# Nanobody edits against a Flavobacteriaceae four-helix bundle protein

Target, a four-helix bundle protein from Flavobacteriaceae: MSKLEFIEVFKKRTKKLSIDIILLLNTQKKSPAINVITYQLIKSATSTAANYRASCIARSKKEFYAKMSITAEEADETVFWLEILLDSKLIEEESI

Starting nanobody, numbered sequentially along the chain: QVQLVESGGGLVQAGGTLKLSCAASGSIDSFIYIAWYRQAPGKQRELVASILLGVVIRYADSVKGRFTISKDNAENTLYLRMNSLKPEDTAVYYCKATSASGTERFDYWGQGTQVTVSS

Folding the sequences together gives this model.
């Protein structure tokens, strides 16, 4: 896989994840817990995608590593909130 | 309408291996949740393994380390590889997929495939 092909694949994957998270959360009944998780999850997922794209147009190695560091942190946070959502049963197994 | 068709079940001796397949009529990458469930005679249906958003994988405690869930987007197929099978794994195994549109979720179930593990 070429460097350009990898960059494009990763851009698509992070964007798709963000969209799929929004689609999942749009189906949830609102509650204080769901509202908090919704805000955090959409924010971290879209930030992951946006910061990755920013790293691809970085004007220096320092800027690139700074943006990629943020991308990694936001991706990890996204996984964390998805785990919270799943393990808490807030999205009920039978409703999914 | 999405159709899910399970295959790969059968009779196997304890300690054996089986690989179940669940073929989807649409793109498997479009589902937000895909899972394997099982139901043994006289028992309630239980979750075996799941993939949420292609990112979070979960297993029932009883199958951890023995079963592996995976998907192949090119083949539109969900898999369950079952190693070190035990008689208590005997059940009908069902594939489940969930999609979302607007504010609604849609669940799809296969008809099931029988797995029988002899001692």
């Amino acid at each position: 896989m070429s460097k350009l092909e990898f960059i494009e694949v990763f851009k698509k994957r992070t964007k798709k994840l963000s969209i799929d998270i929004i689609l999942l959360l749009n189906t949830q009944k609102k509650s204080p817990a769901i509202n908090v998780i919704t805000y955090q999850l959409i924010k971290s997922a879209t930030s992951t995608a946006a910061n990755y794209r920013a790293s691809c147009i970085a004007r220096s190695k320092k800027e690139f590593y700074a943006k990629m560091s943020i991308t990694a942190e936001e991706a990890d946070e996204t996984v964390f909130w998805l785990e919270i959502l799943l393990d808490s049963k807030l999205i009920e197994e039978e409703s999914i | 309408q999405v159709q899910l068709v399970e295959s790969g079940g059968g009779l196997v001796q304890a300690g054996g291996t089986l690989k179940l397949s669940c073929a989807a009529s649409g793109s498997i990458d479009s589902f937000i949740y895909i899972a394997w469930y099982r139901q043994a005679p006289g028992k309630q249906r239980e979750l075996v393994a799941s993939i949420l958003l292609g990112v979070v994988i979960r297993y029932a405690d009883s199958v951890k380390g023995r079963f592996t869930i995976s998907k192949d987007n090119a083949e539109n197929t969900l898999y369950l590889r079952m190693n070190s099978l035990k008689p208590e794994d005997t059940a009908v195994y069902y594939c489940k997929a969930t999609s979302a549109s607007g504010t609604e979720r849609f669940d799809y179930w296969g008809q099931g495939t029988q797995v029988t593990v002899s001692s």

All structures and changes in binding described here are predictions, not measurements.

## Trial 1: R105I

R105I, in the binder's CDR3, is predicted to improve binding. Arg105 hydrogen-bonds to target Thr27, Gln28 and the Ile91 backbone. Isoleucine gives up those bonds but keeps the packing on Thr27 and Ile96. Elsewhere some hydrophobic contacts in CDR2 lapse, while binder Tyr33 and Ser50 engage target Glu93 and binder Ile32 meets Asp20. Removing the long, charged side chain may let the interface settle differently. The variant becomes the running best.

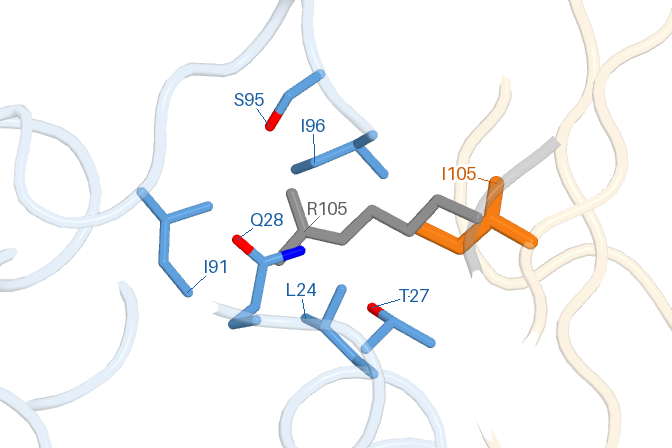
R105I, with the old side chain in gray, the new one in orange, and target residues including Thr27, Gln28 and Ile96 in blue. Each close-up shows one of several predicted models, with close polar atoms joined by dashes; some don't hold up in repeat predictions, and the text doesn't count them.

## Trial 2: T98A

For T98A, the model expects binding to hold. Alanine at this CDR3 position rests against target Ile96 just as threonine does, which suggests that a methyl group is enough for the contact. The running best keeps Thr98.

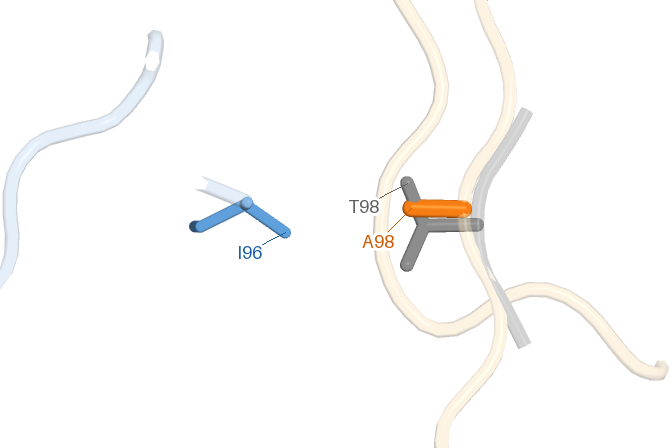
T98A beside target Ile96.

## Trial 3: R58I and T98N

Next to the running best, the variant with R58I and T98N is predicted to bind far worse. In CDR2, Arg58 lies against target Leu86 and forms salt bridges with Asp87 and Glu93, while Thr98 contacts Ile96. The variant cannot be placed reliably on the target. Losing the salt bridges is a plausible cause, though the two edits are not separated here. Neither is kept.

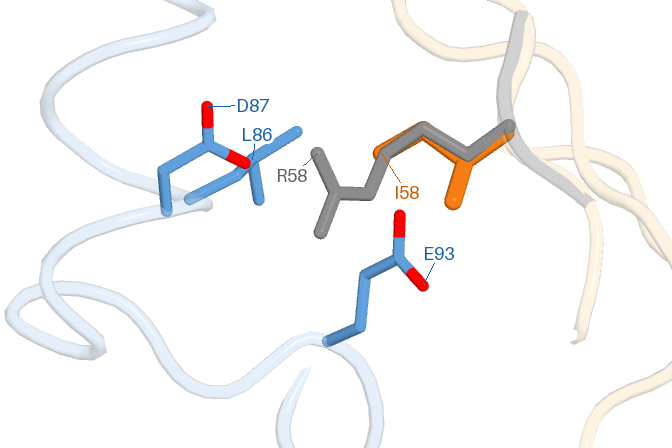
R58I laid onto the earlier design's pose, with target Leu86, Asp87 and Glu93.

## Trial 4: V55L

With V55L, the binder likely ranks alongside the running best. Val55 in CDR2 touches target Val79, and the longer leucine also reaches Leu17. Binder Leu53 picks up Leu17 too, but Ile105 loses Ile96. This hydrophobic patch seems to accept either side chain without rewarding the extra reach. Val55 stays.

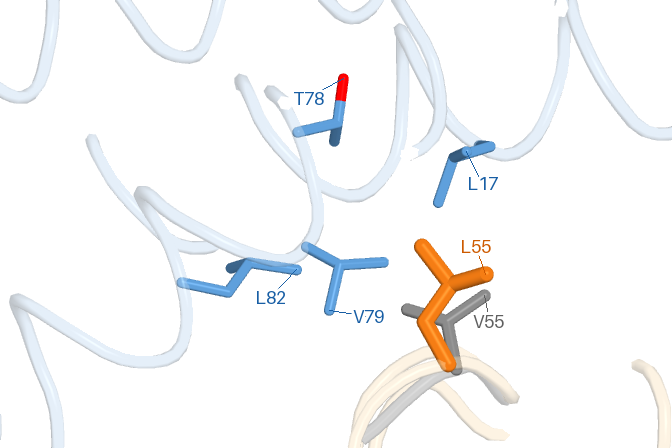
V55L among target Leu17, Val79 and Leu82.

## Trial 5: S50K and T98V

Together, S50K and T98V make predicted binding far worse. Ser50 in CDR2 hydrogen-bonds to target Glu93, and Thr98 sits against Ile96, but the variant has no dependable modelled pose. Although lysine complements glutamate in charge, it may be too long for a space that serine fills. The valine could also contribute, and both edits are dropped.

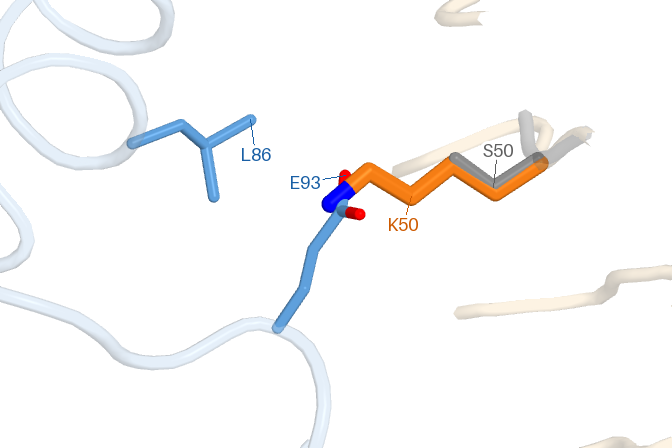
S50K laid onto the earlier design's pose, with target Leu86 and Glu93.

## Trial 6: I32F and E104D

For I32F with E104D, the model expects binding to fall. Ile32 in CDR1 lies against target Asp20 and Leu24. Phenylalanine keeps Asp20 but trades Leu24 for Ile96, which binder Ile105 no longer touches. In CDR3, Glu104 only grazes Thr27, and the shorter aspartate makes no lasting contact. The large ring may disturb local packing, but the loss cannot be assigned to either edit. The running best is unchanged.

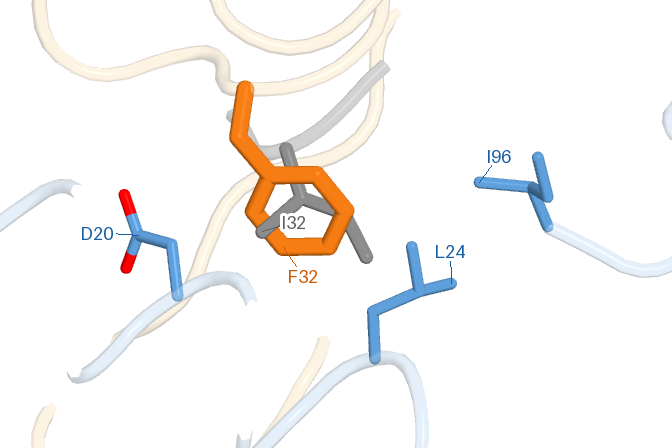
I32F with target Asp20, Leu24 and Ile96.

## Trial 7: I32A

Compared with the running best, the I32A variant is predicted to bind far worse. Alanine holds on to neither target Asp20 nor Leu24, and binder Val55 loses Val79. A new hydrogen bond from binder Lys96 to the target's Glu94 backbone does not make up for this. Position 32 apparently needs enough side chain to reach the helix, so the edit is discarded.

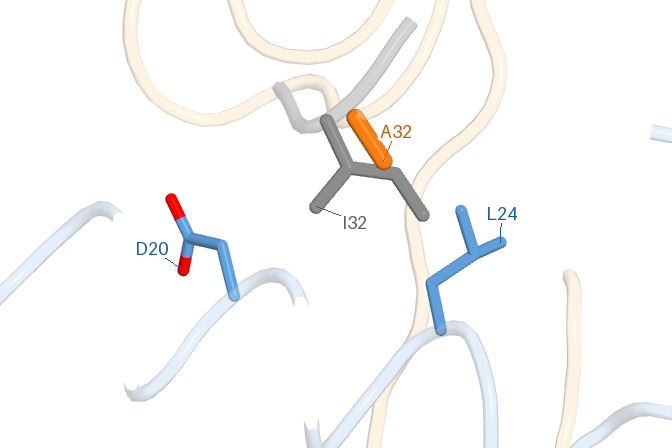
I32A opposite target Asp20 and Leu24.

## Trial 8: D29K and R58N

With D29K and R58N, the binder likely ranks far below the running best. Asp29 in CDR1 has a backbone hydrogen bond to target Lys16, so lysine here could bring like charges together. Asparagine at 58 cannot replace arginine's salt bridges to Asp87 and Glu93. The model finds no convincing pose, and either edit could be responsible. Neither is carried forward.

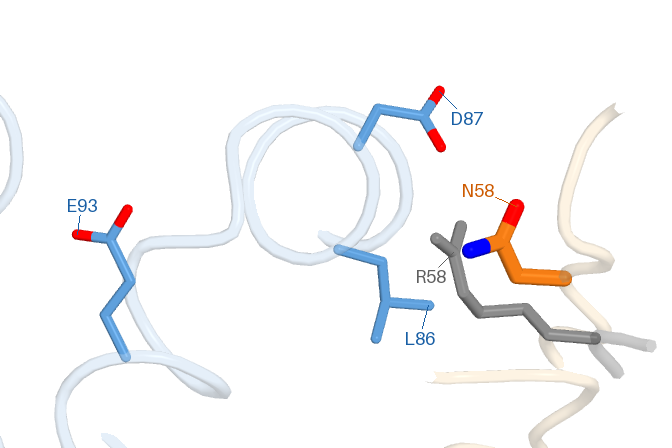
R58N with target Leu86, Asp87 and Glu93.

## Trial 9: I32H

I32H leaves predicted binding about the same. Histidine stays against target Asp20, adds a hydrogen bond to it, and contacts Leu23 in place of Leu24, which binder Leu53 now covers. A polar ring thus seems acceptable at 32 when it still meets the helix and has a bonding partner. The running best retains Ile32.

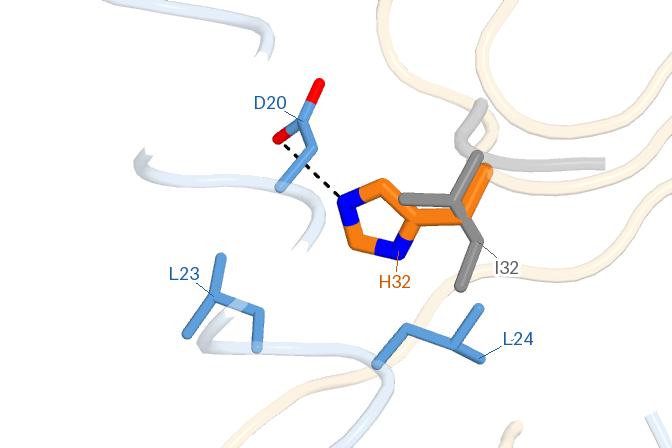
I32H with target Asp20, Leu23 and Leu24.

## Trial 10: L53Y

For L53Y, the model expects binding to fall sharply. Leu53 in CDR2 nestles against target Asp20, Ile21 and Leu82, where two helices run side by side. With tyrosine, no reliable complex emerges. The rigid, bulky ring probably does not fit this spot, and Leu53 stays.

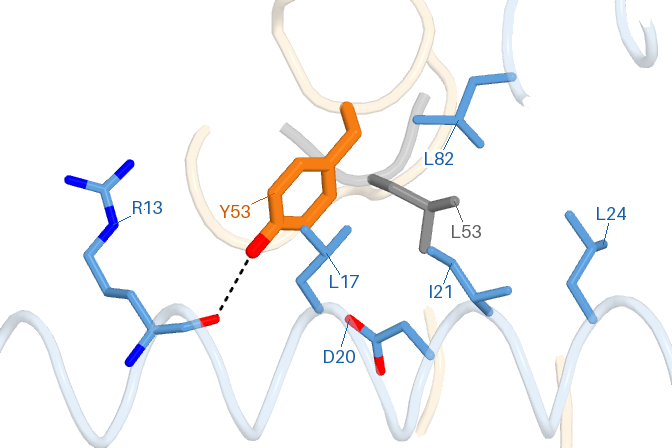
L53Y among target Leu17, Asp20, Ile21, Leu24 and Leu82.

## Trial 11: R58W

Next to the running best, the R58W variant is predicted to bind far worse. Tryptophan could in principle cover target Leu86, but it has no charge to offer Asp87 and Glu93, and the model cannot settle on a pose. This lone edit shows that replacing Arg58 can be enough to lose the modelled complex, and it supports charge loss as a cause in trials 3 and 8. Arg58 is retained.

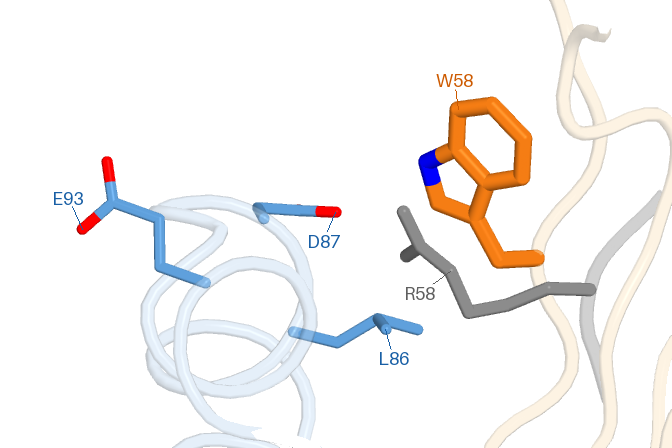
R58W with target Leu86, Asp87 and Glu93.

## Trial 12: D107Q

With D107Q, the binder likely ranks above the running best. Asp107 in CDR3 has no stable contact with the target. Glutamine hydrogen-bonds to the backbone of target Ser95 and Ile96 and packs against Ile96, while binder Lys96 gains a bond to the Glu94 backbone. The longer, neutral amide can donate hydrogen bonds, and it probably suits this acidic end of the target chain better than a carboxylate does. D107Q joins R105I in the running best.

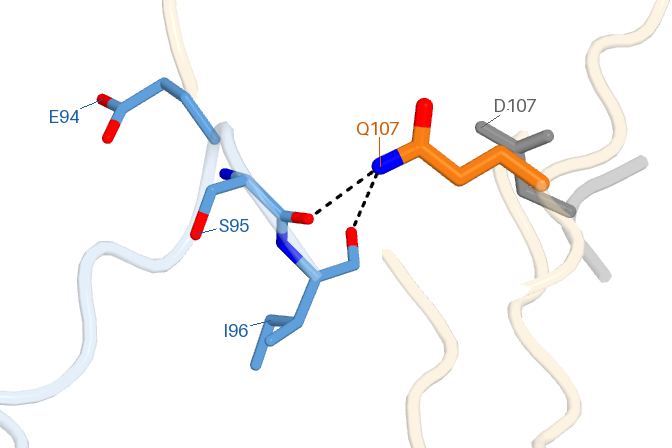
D107Q beside target Glu94, Ser95 and Ile96.

## Trial 13: I105S

I105S makes no real difference to predicted binding. Serine keeps the contact with target Thr27 but gives up Ile96, and binder Leu52 gains Leu24. Since a small polar residue does about as well as isoleucine, the gain in trial 1 may owe more to removing arginine than to adding a hydrophobic group. Ile105 stays.

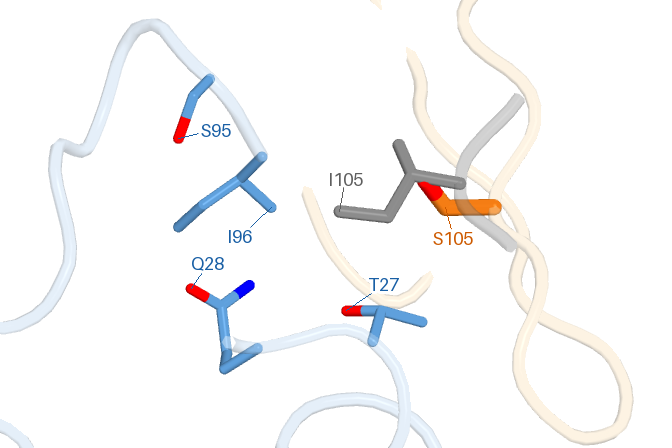
I105S with target Thr27, Gln28 and Ile96.

## Trial 14: I32V and T103G

For I32V with T103G, the model expects binding to rise. Valine keeps target Asp20 but lets go of Leu24. In CDR3, glycine at 103 only brushes Asn26 and Thr27, as threonine does. Elsewhere, binder framework residue Leu47 gains Glu93 and binder Leu52 gains Leu82. A slightly smaller side chain or a more flexible loop may help the binder seat itself, but the contacts do not show which edit matters. Both enter the running best.

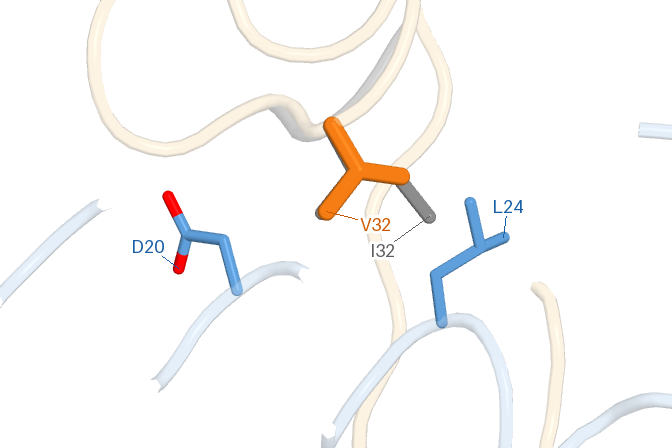
I32V opposite target Asp20 and Leu24.

## Trial 15: L53E and T98G

Against the running best, the variant with L53E and T98G is predicted to bind worse. Glutamate keeps leucine's packing partners and adds target Leu24, but it puts a negative charge close to Asp20. Thr98 by now both packs on Ile96 and hydrogen-bonds to its backbone, whereas glycine hardly reaches it. Binder Leu47 also loses Glu93. Charge repulsion and lost contact could each contribute, and neither edit is kept.

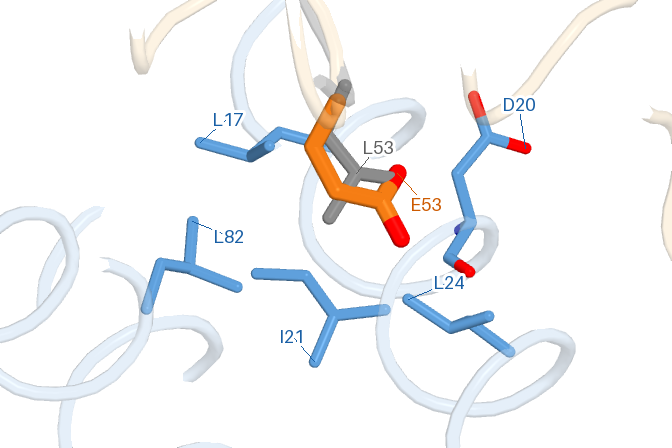
L53E with target Asp20, Ile21, Leu24 and Leu82.

## Trial 16: A100L and E104L

With A100L and E104L, the binder likely ranks level with the running best. Leucine at 100 in CDR3 extends alanine's contact with target Leu23 to Leu24, while leucine at 104 loses the faint contact with Thr27. Binder Gln107 gains a bond to the Glu94 backbone, but Leu47, Leu52 and Leu53 lose Glu93, Leu82 and Ile21, respectively. Gains and losses appear to cancel, and the running best stands.

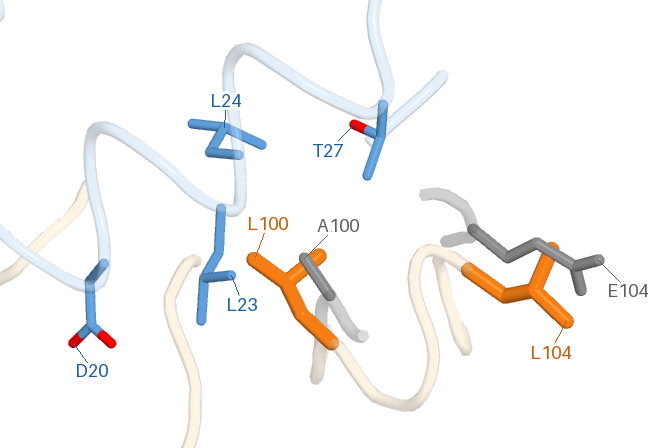
A100L and E104L with target Leu23, Leu24 and Thr27.

## Trial 17: E104V and I105N

E104V and I105N together leave predicted binding about where it is. Valine at 104 skims target Thr27 as glutamate does. Asparagine at 105 stays against Thr27 and hydrogen-bonds to it but loses Ile96, while binder Leu53 gains Leu24. As with serine, a modest uncharged side chain seems sufficient at 105. These edits are not carried forward.

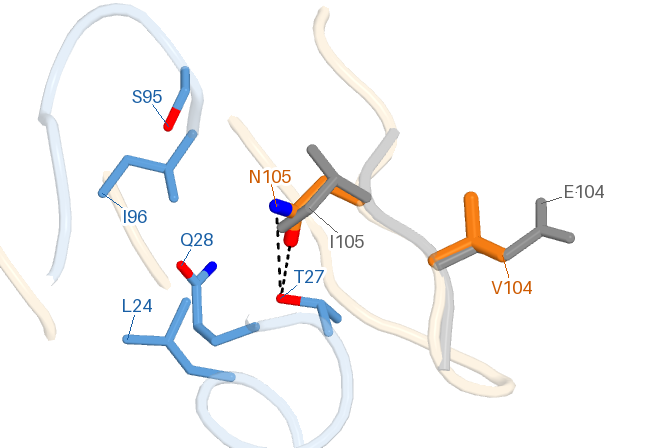
I105N and E104V with target Thr27, Gln28 and Ile96.

## Trial 18: T98E

For T98E, the model expects binding to drop steeply. Threonine packs on target Ile96 and bonds to its backbone, whereas the glutamate variant has no trustworthy pose. Since alanine is tolerated in trial 2, losing the hydroxyl is unlikely to be the whole explanation. More probably, a longer, negative side chain fits poorly beside the target's acidic chain end. Thr98 stays.

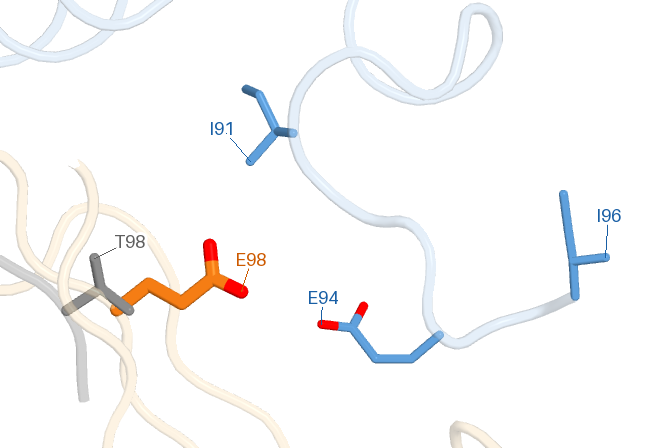
T98E with target Ile91, Glu94 and Ile96.

## The best design

The best design overall comes from trial 14 and carries I32V, T103G, I105 in place of arginine (R105I) and D107Q. It is predicted to bind far better than the starting nanobody, and its interface is modelled with confidence.

Final sequence: QVQLVESGGGLVQAGGTLKLSCAASGSIDSFVYIAWYRQAPGKQRELVASILLGVVIRYADSVKGRFTISKDNAENTLYLRMNSLKPEDTAVYYCKATSASGGEIFQYWGQGTQVTVSS

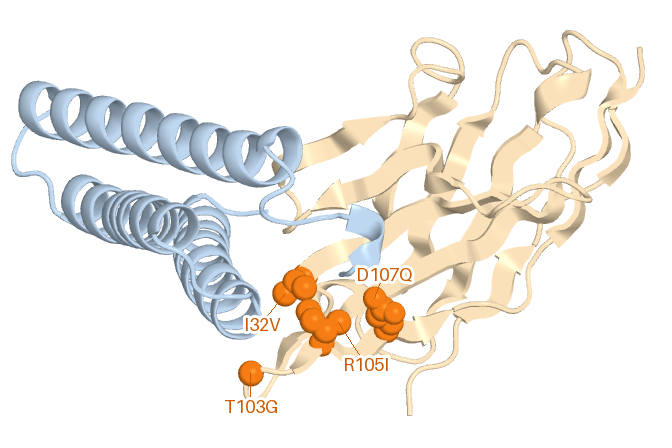
The final complex, with the target in pale blue, the binder in pale orange and the side chains that differ from the start as orange spheres.

## What this target wants from a binder

The predictions favor a positive charge facing target Asp87 and Glu93, supplied by binder Arg58. Every variant lacking it fares far worse. Binder Tyr33 and Ser50 also hydrogen-bond to Glu93.

Across target Leu17, Ile21, Val79, Leu82 and Leu86, the modelled interface rests on aliphatic side chains at binder positions 52, 53, 55 and 56. Position 55 accepts valine or leucine, while 53 does best as leucine among the residues tried. Position 32 favors a medium-sized side chain that reaches target Asp20, such as valine, isoleucine or histidine.

At the end of the target chain, the predictions favor backbone hydrogen bonds from binder Lys96 and Gln107, and a small threonine or alanine at 98 against Ile96. Position 105 prefers isoleucine to arginine, and uncharged serine or asparagine serves about as well.

The predictions argue against alanine at 32, tyrosine at 53, glutamate at 98 and aspartate at 107. Lysine at 29 or 50, phenylalanine at 32 and glutamate at 53 are also suspect, though each appears only alongside another edit. Extra hydrophobic reach, as with leucine at 55 or 100, brings no predicted gain in the variants tried.